# Exploring substitutions in an antibody Fv against YgiN

The target is quinol monooxygenase YgiN: MAVLMVRATVRPECVDELEAALRKMFAAIEAARPKGVRYASYRLPDGVTYLAELEIADGIENPLSAIQEFREFQAGLKDWLAAPPSAERFEVRGAYAA

The starting Fv, with its heavy chain (HC) and light chain (LC) each numbered sequentially: VH: EVKLHQSGAELVNPGASVKISCKAPGYNITSFWMEWVKQRPGHGLEWIGEILLKRGIINYNEKFKDKATFTADTSSNTAYMQLSSLTSDDSAVYYCAKDDALYWGQGTTVTVSS VL: DIELTQSPSSMYASLGERVTITCKASQDIVEYLNWFQQKPGKSPKTLIYHASVLLDGVPSRFSGSGSGQDYSLIISSLEFEDMGIYYCLQYWSFPYTFGGGTKLELK

Predicted starting complex, target first:
Amino acid sequence: MAVLMVRATVRPECVDELEAALRKMFAAIEAARPKGVRYASYRLPDGVTYLAELEIADGIENPLSAIQEFREFQAGLKDWLAAPPSAERFEVRGAYAA
Amino acid sequence: EVKLHQSGAELVNPGASVKISCKAPGYNITSFWMEWVKQRPGHGLEWIGEILLKRGIINYNEKFKDKATFTADTSSNTAYMQLSSLTSDDSAVYYCAKDDALYWGQGTTVTVSS
Amino acid sequence: DIELTQSPSSMYASLGERVTITCKASQDIVEYLNWFQQKPGKSPKTLIYHASVLLDGVPSRFSGSGSGQDYSLIISSLEFEDMGIYYCLQYWSFPYTFGGGTKLELK
């Protein structure tokens, strides 16, 4: 089981556009209720650095790829970013949720 | 159907420059990413770079930053790539492409004479 | 630069056969991978984008899969018009790079 962590810096003038697309995408994900995925987006206090966290259950393709608004968000990222994003995959060594 | 249309073949002298055009009928060239790609027999494909006019972003492959220059004429809705200081190594087929190479032009053959 | 290694470099296959072509990246490319076909003397034609999404107008016998560093293009039942060279392209990290190609020929 691995977690993908993506770090991205958004051009300040593009933050509002990214936020609108982000809200649209998460609304579509919540409506579709895809199984076997955990996906979260975080913004650092600087207002421009984002961290995305994606975990997909073993043995399935990314179910978010079937969602048009997810594909649209991915297509828009390059337009909004100040630099190419970075990503790393982490092995999960422990997790707790109440 | 997306169709990218490029200018015709070029035969040029060493040391000269050449300018290749690319049009995307039905699309405003300011509104999408355009990529440029070089293909030589035996050398595969090489990404030259990309441009997004609405944001003023140009990303060159470092290998081509002193060789290629991307420009556009919005009044004619035409994108251009200029290749300068041509050598025999620049003889190739050059493609324009749209939105991370989802759609490709027909290619423009450049032949640098010896 | 991210290196893309395609396997096999060439192959022969029969009509109706299931064909699998692979592309291995030297580092994680986060499914930012396209597959395209090029026939002799023709321009490239993209088949699959973002590793698994079929481009409109591409026959459903084509599919893509993979994640991380390992990706596959699958032709479920080979047709005679599928001859040509197949390439992968990564667009995760600059410079964008291409695989060396897989030449597909009919027996």

All structures and substitution effects here are inferred from a computational model, not measured.

## HC R55S and LC V53R

Problem: HC R55 in CDR-H2 forms salt bridges with target E17 and D79, while LC V53 in CDR-L2 rests against target R71. What happens when they become serine and arginine?

Solution: The variant scores far below the parent and is dropped. The model cannot place it confidently. Serine removes a charge suited to two acids, and arginine puts a positive charge near target R71, so either could be responsible.

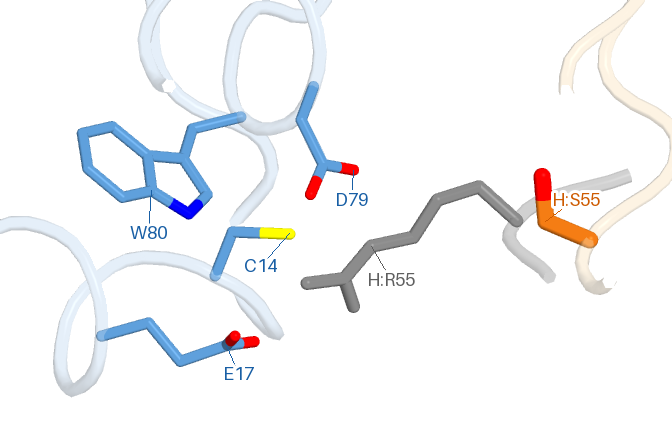
HC R55S overlaid on the parent's pose, with the old side chain gray, the new one orange, and target C14, E17, D79 and W80 blue. The close-ups each come from a single predicted structure, whose polar contacts are dashed; some don't hold up in repeat predictions, and the text doesn't count them.

## HC R55N and LC W92F

Problem: LC W92 in CDR-L3 lies across target P85, S86 and A87. How does phenylalanine fare there, with asparagine replacing the salt-bridging HC R55?

Solution: This is a much poorer predicted binder, and the parent stays. No reliable pose emerges. Asparagine lacks arginine's charge and reach, and phenylalanine covers less surface than tryptophan, but their effects cannot be separated.

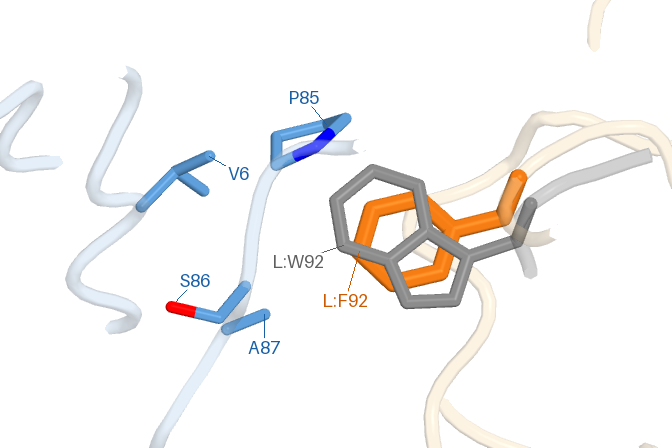
LC W92F beside target V6, P85, S86 and A87.

## LC D28G and LC Y49E

Problem: LC D28 in CDR-L1 forms a salt bridge with target R89, and framework residue LC Y49 grazes target R71. What do glycine and glutamate do in their places?

Solution: The pair is predicted to be strongly deleterious and is discarded. Its binding geometry is uncertain. Glycine gives up a charge pair and may loosen the loop, while losing the tyrosine ring could unsettle neighbouring CDR-L2.

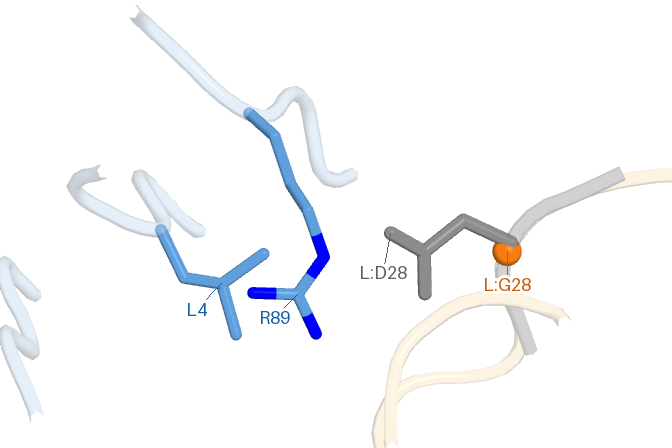
LC D28G with target L4 and R89.

## HC D100F

Problem: HC D100 in CDR-H3 pairs with the charge of target K78. What follows when an aromatic ring replaces this acid?

Solution: By the model, the variant is far less likely to bind, so the aspartate stays. Phenylalanine lies against target K78, which gains a hydrogen bond to the LC Y91 backbone but loses its salt bridges to both HC D100 and HC E50. HC W33 shifts from that lysine to target D79. Nonpolar contact seems a poor exchange for neutralizing the lysine's charge.

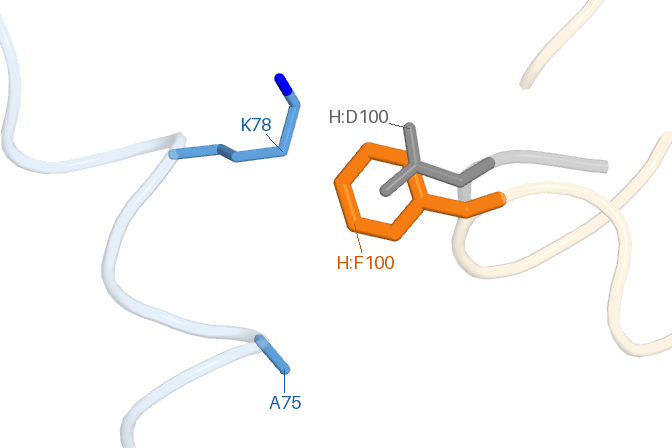
HC D100F near target A75 and K78.

## LC S52T and LC Y96E

Problem: LC S52 in CDR-L2 has no consistent target contact, and LC Y96 in CDR-L3 hydrogen-bonds to target K78. How do threonine and glutamate compare?

Solution: The variant scores above the parent and takes its place. LC E96 forms a salt bridge with target K78, while LC T52 brushes target E61 and S65. Another acid around the lysine is a plausible explanation, though it is not tested alone.

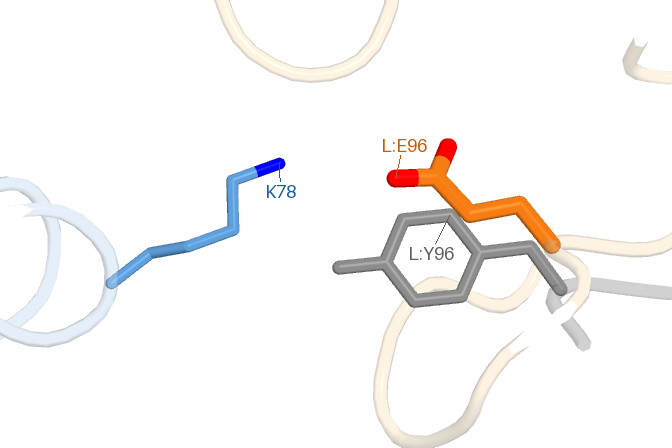
LC Y96E next to target K78.

## LC S93D

Problem: LC S93 sits in CDR-L3 without a lasting contact to the target. Does an aspartate here change the prediction?

Solution: The substitution is predicted to be neutral and is not carried forward. LC D93 only skims target P84, and HC E50 gains packing against target K78. Proline offers the acid no charged partner, which may explain the lack of effect in this parent.

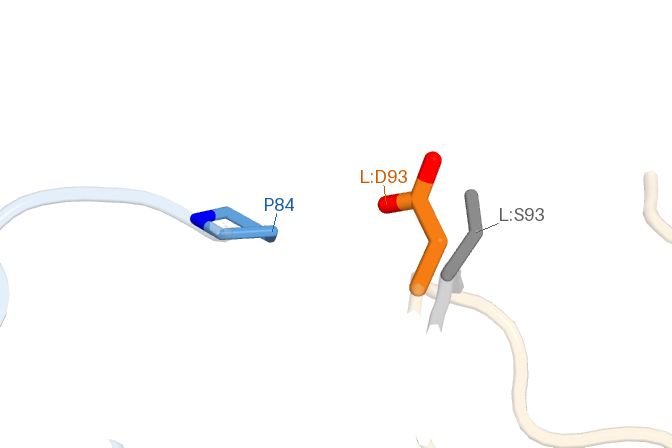
LC S93D beside target P84.

## HC W33D and LC W92Q

Problem: HC W33 in CDR-H1 leans on target K78, and LC W92 covers target P85 to A87. What if both tryptophans give way to smaller, polar residues?

Solution: Binding becomes much less likely, by the model, and both tryptophans are retained. The variant has no dependable pose. Although aspartate could in principle pair with the lysine, losing two broad packing surfaces probably outweighs that. Each substitution's share is unknown.

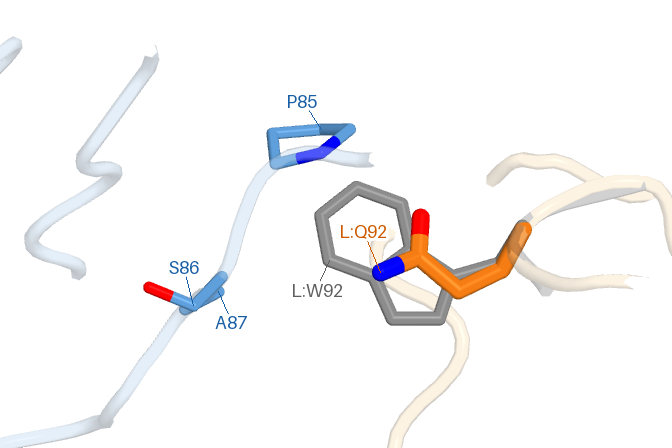
LC W92Q overlaid on the parent's pose, with target P85, S86 and A87.

## LC E31D and LC P95T

Problem: LC E31 in CDR-L1 makes a salt bridge with target R89, while LC P95 in CDR-L3 has no regular target partner. What comes of shortening the acid and replacing the proline?

Solution: The result is a better predicted binder and becomes the parent. Neither new residue holds a target contact, so the LC E31 bridge is gone. Elsewhere, LC Y32 gains a hydrogen bond to the target Q74 backbone, LC T52 settles against target E61, and LC F94 reaches target A83. The benefit may be indirect, through a changed fit of the loops, and cannot be assigned to either substitution.

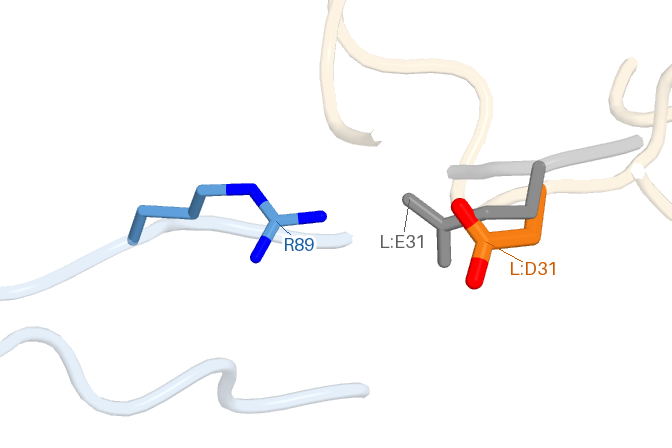
LC E31D with target R89.

## HC L52M

Problem: HC L52 in CDR-H2 sits against target D79. How does the longer, more flexible methionine perform?

Solution: It scores about level with the parent, which is kept. Methionine makes only glancing contact with target D79. The salt bridge from HC K54 to that acid disappears, as does LC T52 packing against target E61. These losses do not explain the unchanged outcome.

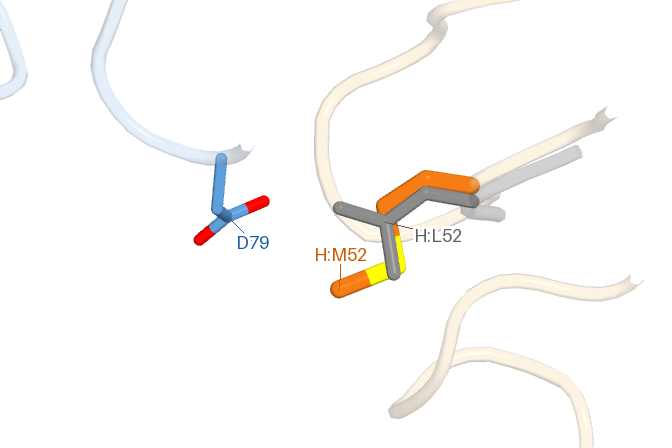
HC L52M near target D79.

## HC M34I and LC T52S

Problem: HC M34 in CDR-H1 makes no sustained target contact, and LC T52 rests on target E61. What is the effect of isoleucine at the first site and a return to serine at the second?

Solution: Together they are predicted to be neutral, and neither is adopted. HC I34 also stays off the target, while LC S52 just grazes target S65. The threonine's packing appears dispensable, unless the isoleucine offsets its loss.

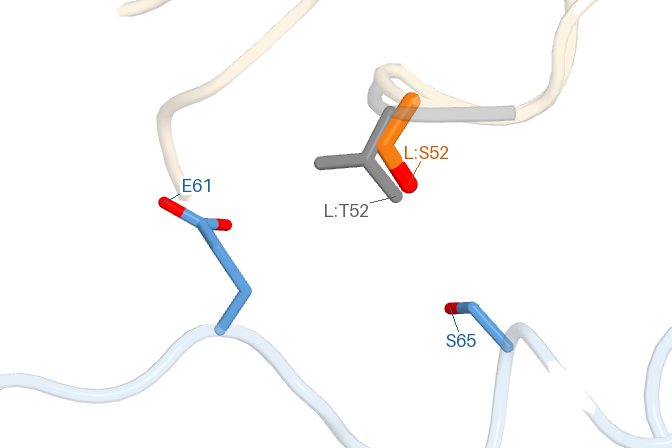
LC T52S with target E61 and S65.

## LC S93D in a different parent

Problem: LC S93 still lacks a stable target contact, but the parent now carries LC D31 and LC T95. What does aspartate do in this setting?

Solution: This time the variant is more likely to bind, by the model, and becomes the parent. LC D93 again only skims target P84, but neighbouring LC F94 gains contacts with target L81 and P85. The aspartate may help position that ring, perhaps because the loop no longer has its nearby proline. A substitution's value can depend on its background.

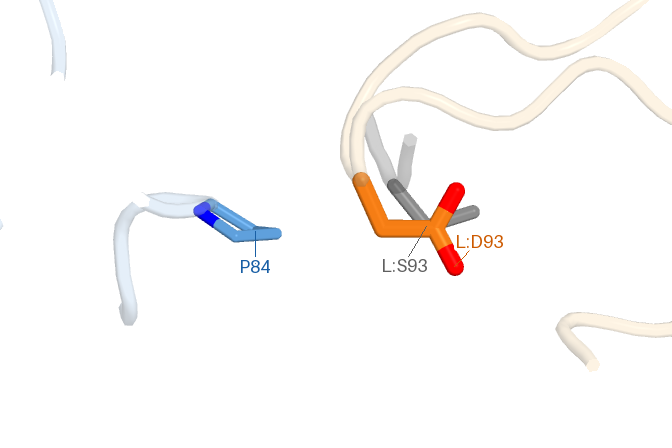
LC S93D and target P84.

## HC R55Q

Problem: HC R55 bridges target E17 and D79, yet also lies near the like charge of target R11. How does uncharged glutamine shift the balance?

Solution: The variant falls far below the parent in the prediction and is rejected. Glutamine hydrogen-bonds to target R11 and HC W33 to target D79, but both of the arginine's salt bridges vanish. This single substitution suggests that pairing with the two acids matters much more than relieving the repulsion.

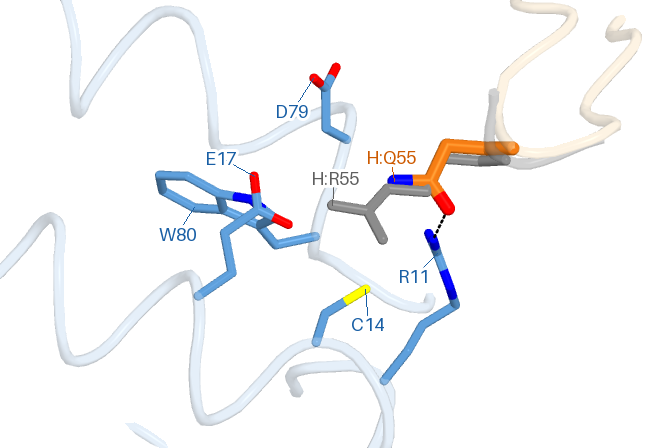
HC R55Q among target R11, C14, E17, D79 and W80.

## HC K54V

Problem: HC K54 in CDR-H2 supplies another salt bridge to target D79. What happens with a short, hydrophobic valine?

Solution: The substitution is predicted to be deleterious, so lysine remains. Valine finds no steady partner. HC I57 gains contact with target R11, but the LC G66 backbone loses its hydrogen bond to target E61, and LC F94 leaves target P85. Both the missing charge and these distant shifts may contribute.

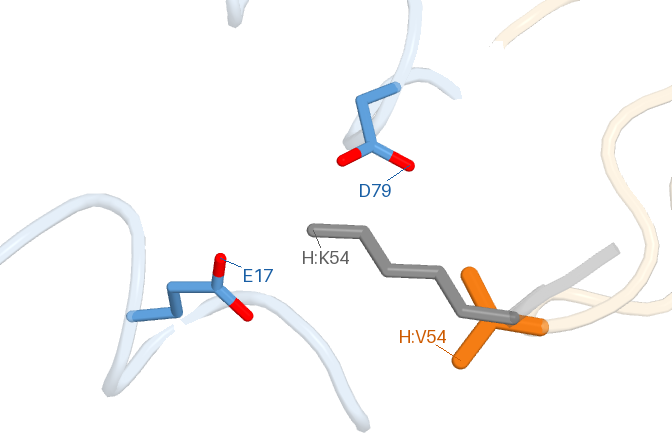
HC K54V near target E17 and D79.

## LC D28E and LC T52N

Problem: LC D28 pairs with target R89, and LC T52 contacts target E61. How does the design respond to a longer acid and an amide?

Solution: It is about as likely to bind as before, by the model, and the parent stands. LC E28 keeps the salt bridge and packs against target L4 and R89, while LC V30 also meets target L4. LC N52 lightly touches target E61, N62 and S65. Either acid seems able to serve target R89, with no net gain from this pair.

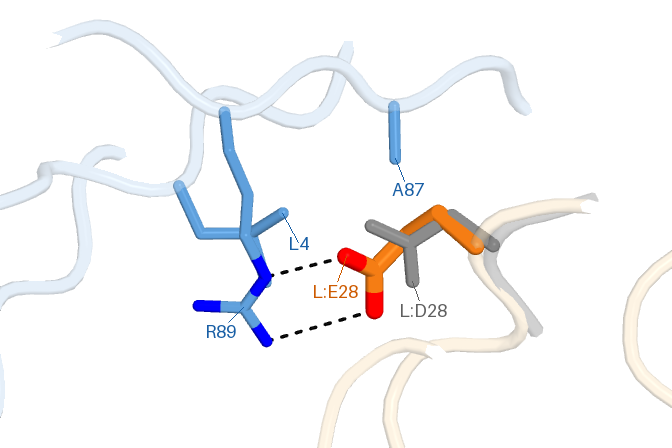
LC D28E beside target L4, A87 and R89.

## HC R55E and LC F94W

Problem: HC R55 engages target E17 and D79 close to target R11, and LC F94 nestles among target K78, L81, A83, P84 and P85. What results from reversing the charge and enlarging the ring?

Solution: The variant is a poorer predicted binder and is set aside. HC E55 forms a salt bridge with target R11 in place of those to the acids. LC W94 gains target A82 but loses P85. HC W33 adds a hydrogen bond to target D79, while HC E50 packing with target K78 and the LC Y32 bond to the target Q74 backbone are lost. One new bridge probably cannot replace two, though the larger ring may also matter.

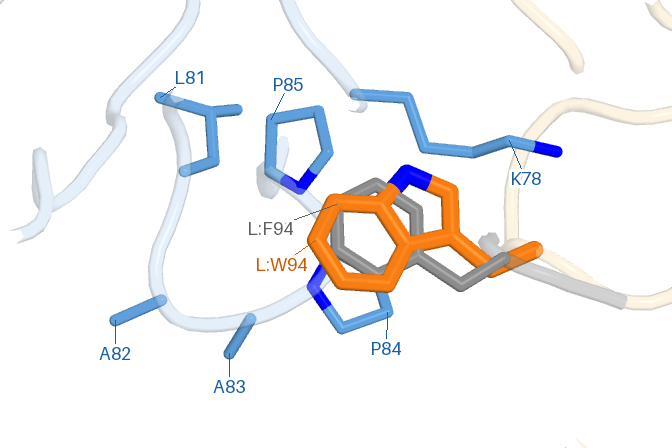
LC F94W with target K78, L81, A82, A83, P84 and P85.

## HC I57R

Problem: HC I57 in CDR-H2 makes only slight contact with target R11. What does a long, positive arginine do here?

Solution: The predicted effect is neutral, and isoleucine is kept. Arginine hydrogen-bonds to the backbone of target K78 and D79 but presses against the like-charged target R11. HC R55 is no longer near that charge, and LC Y32 loses its bond to the target Q74 backbone. The gains and costs plausibly cancel.

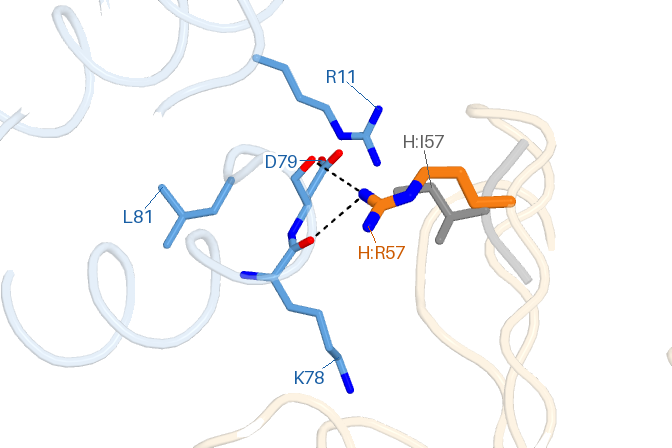
HC I57R among target R11, K78, D79 and L81.

## What YgiN wants from a binder

The best design overall carries LC E31D, S52T, S93D, P95T and Y96E: VH: EVKLHQSGAELVNPGASVKISCKAPGYNITSFWMEWVKQRPGHGLEWIGEILLKRGIINYNEKFKDKATFTADTSSNTAYMQLSSLTSDDSAVYYCAKDDALYWGQGTTVTVSS VL: DIELTQSPSSMYASLGERVTITCKASQDIVDYLNWFQQKPGKSPKTLIYHATVLLDGVPSRFSGSGSGQDYSLIISSLEFEDMGIYYCLQYWDFTETFGGGTKLELK

It is a far better predicted binder than the starting Fv, and its interface is modelled with confidence.

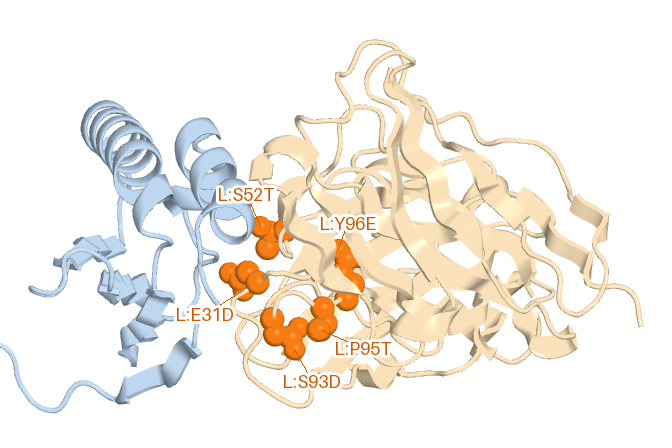
The whole final complex, with the target pale blue, the binder pale orange, and side chains that differ from the start as orange spheres.

The predictions favor matched charges around target K78 and D79. The lysine suits acids at HC E50 and HC D100, with the HC W33 ring alongside. LC E96 also bridges to it when introduced, though that contact is not evident in the final model. Target D79 suits long, positive side chains at HC K54 and HC R55, the latter also reaching target E17.

On the light chain, the predictions favor an acid at LC 28 for target R89, LC W92 over target P85 to A87, and LC F94 against target L81 and A83 to P85. LC Y32 and H50 meet target Q74, while LC Y49 and V53 meet target R71. The combination of LC D31, D93 and T95 appears to help indirectly.

The predictions most clearly argue against removing the charge at HC K54, R55 or D100, even in exchange for new packing or hydrogen bonds. Paired substitutions also suggest avoiding smaller residues at HC W33 and LC W92, glycine at LC 28, glutamate at LC 49 and arginine at LC 53.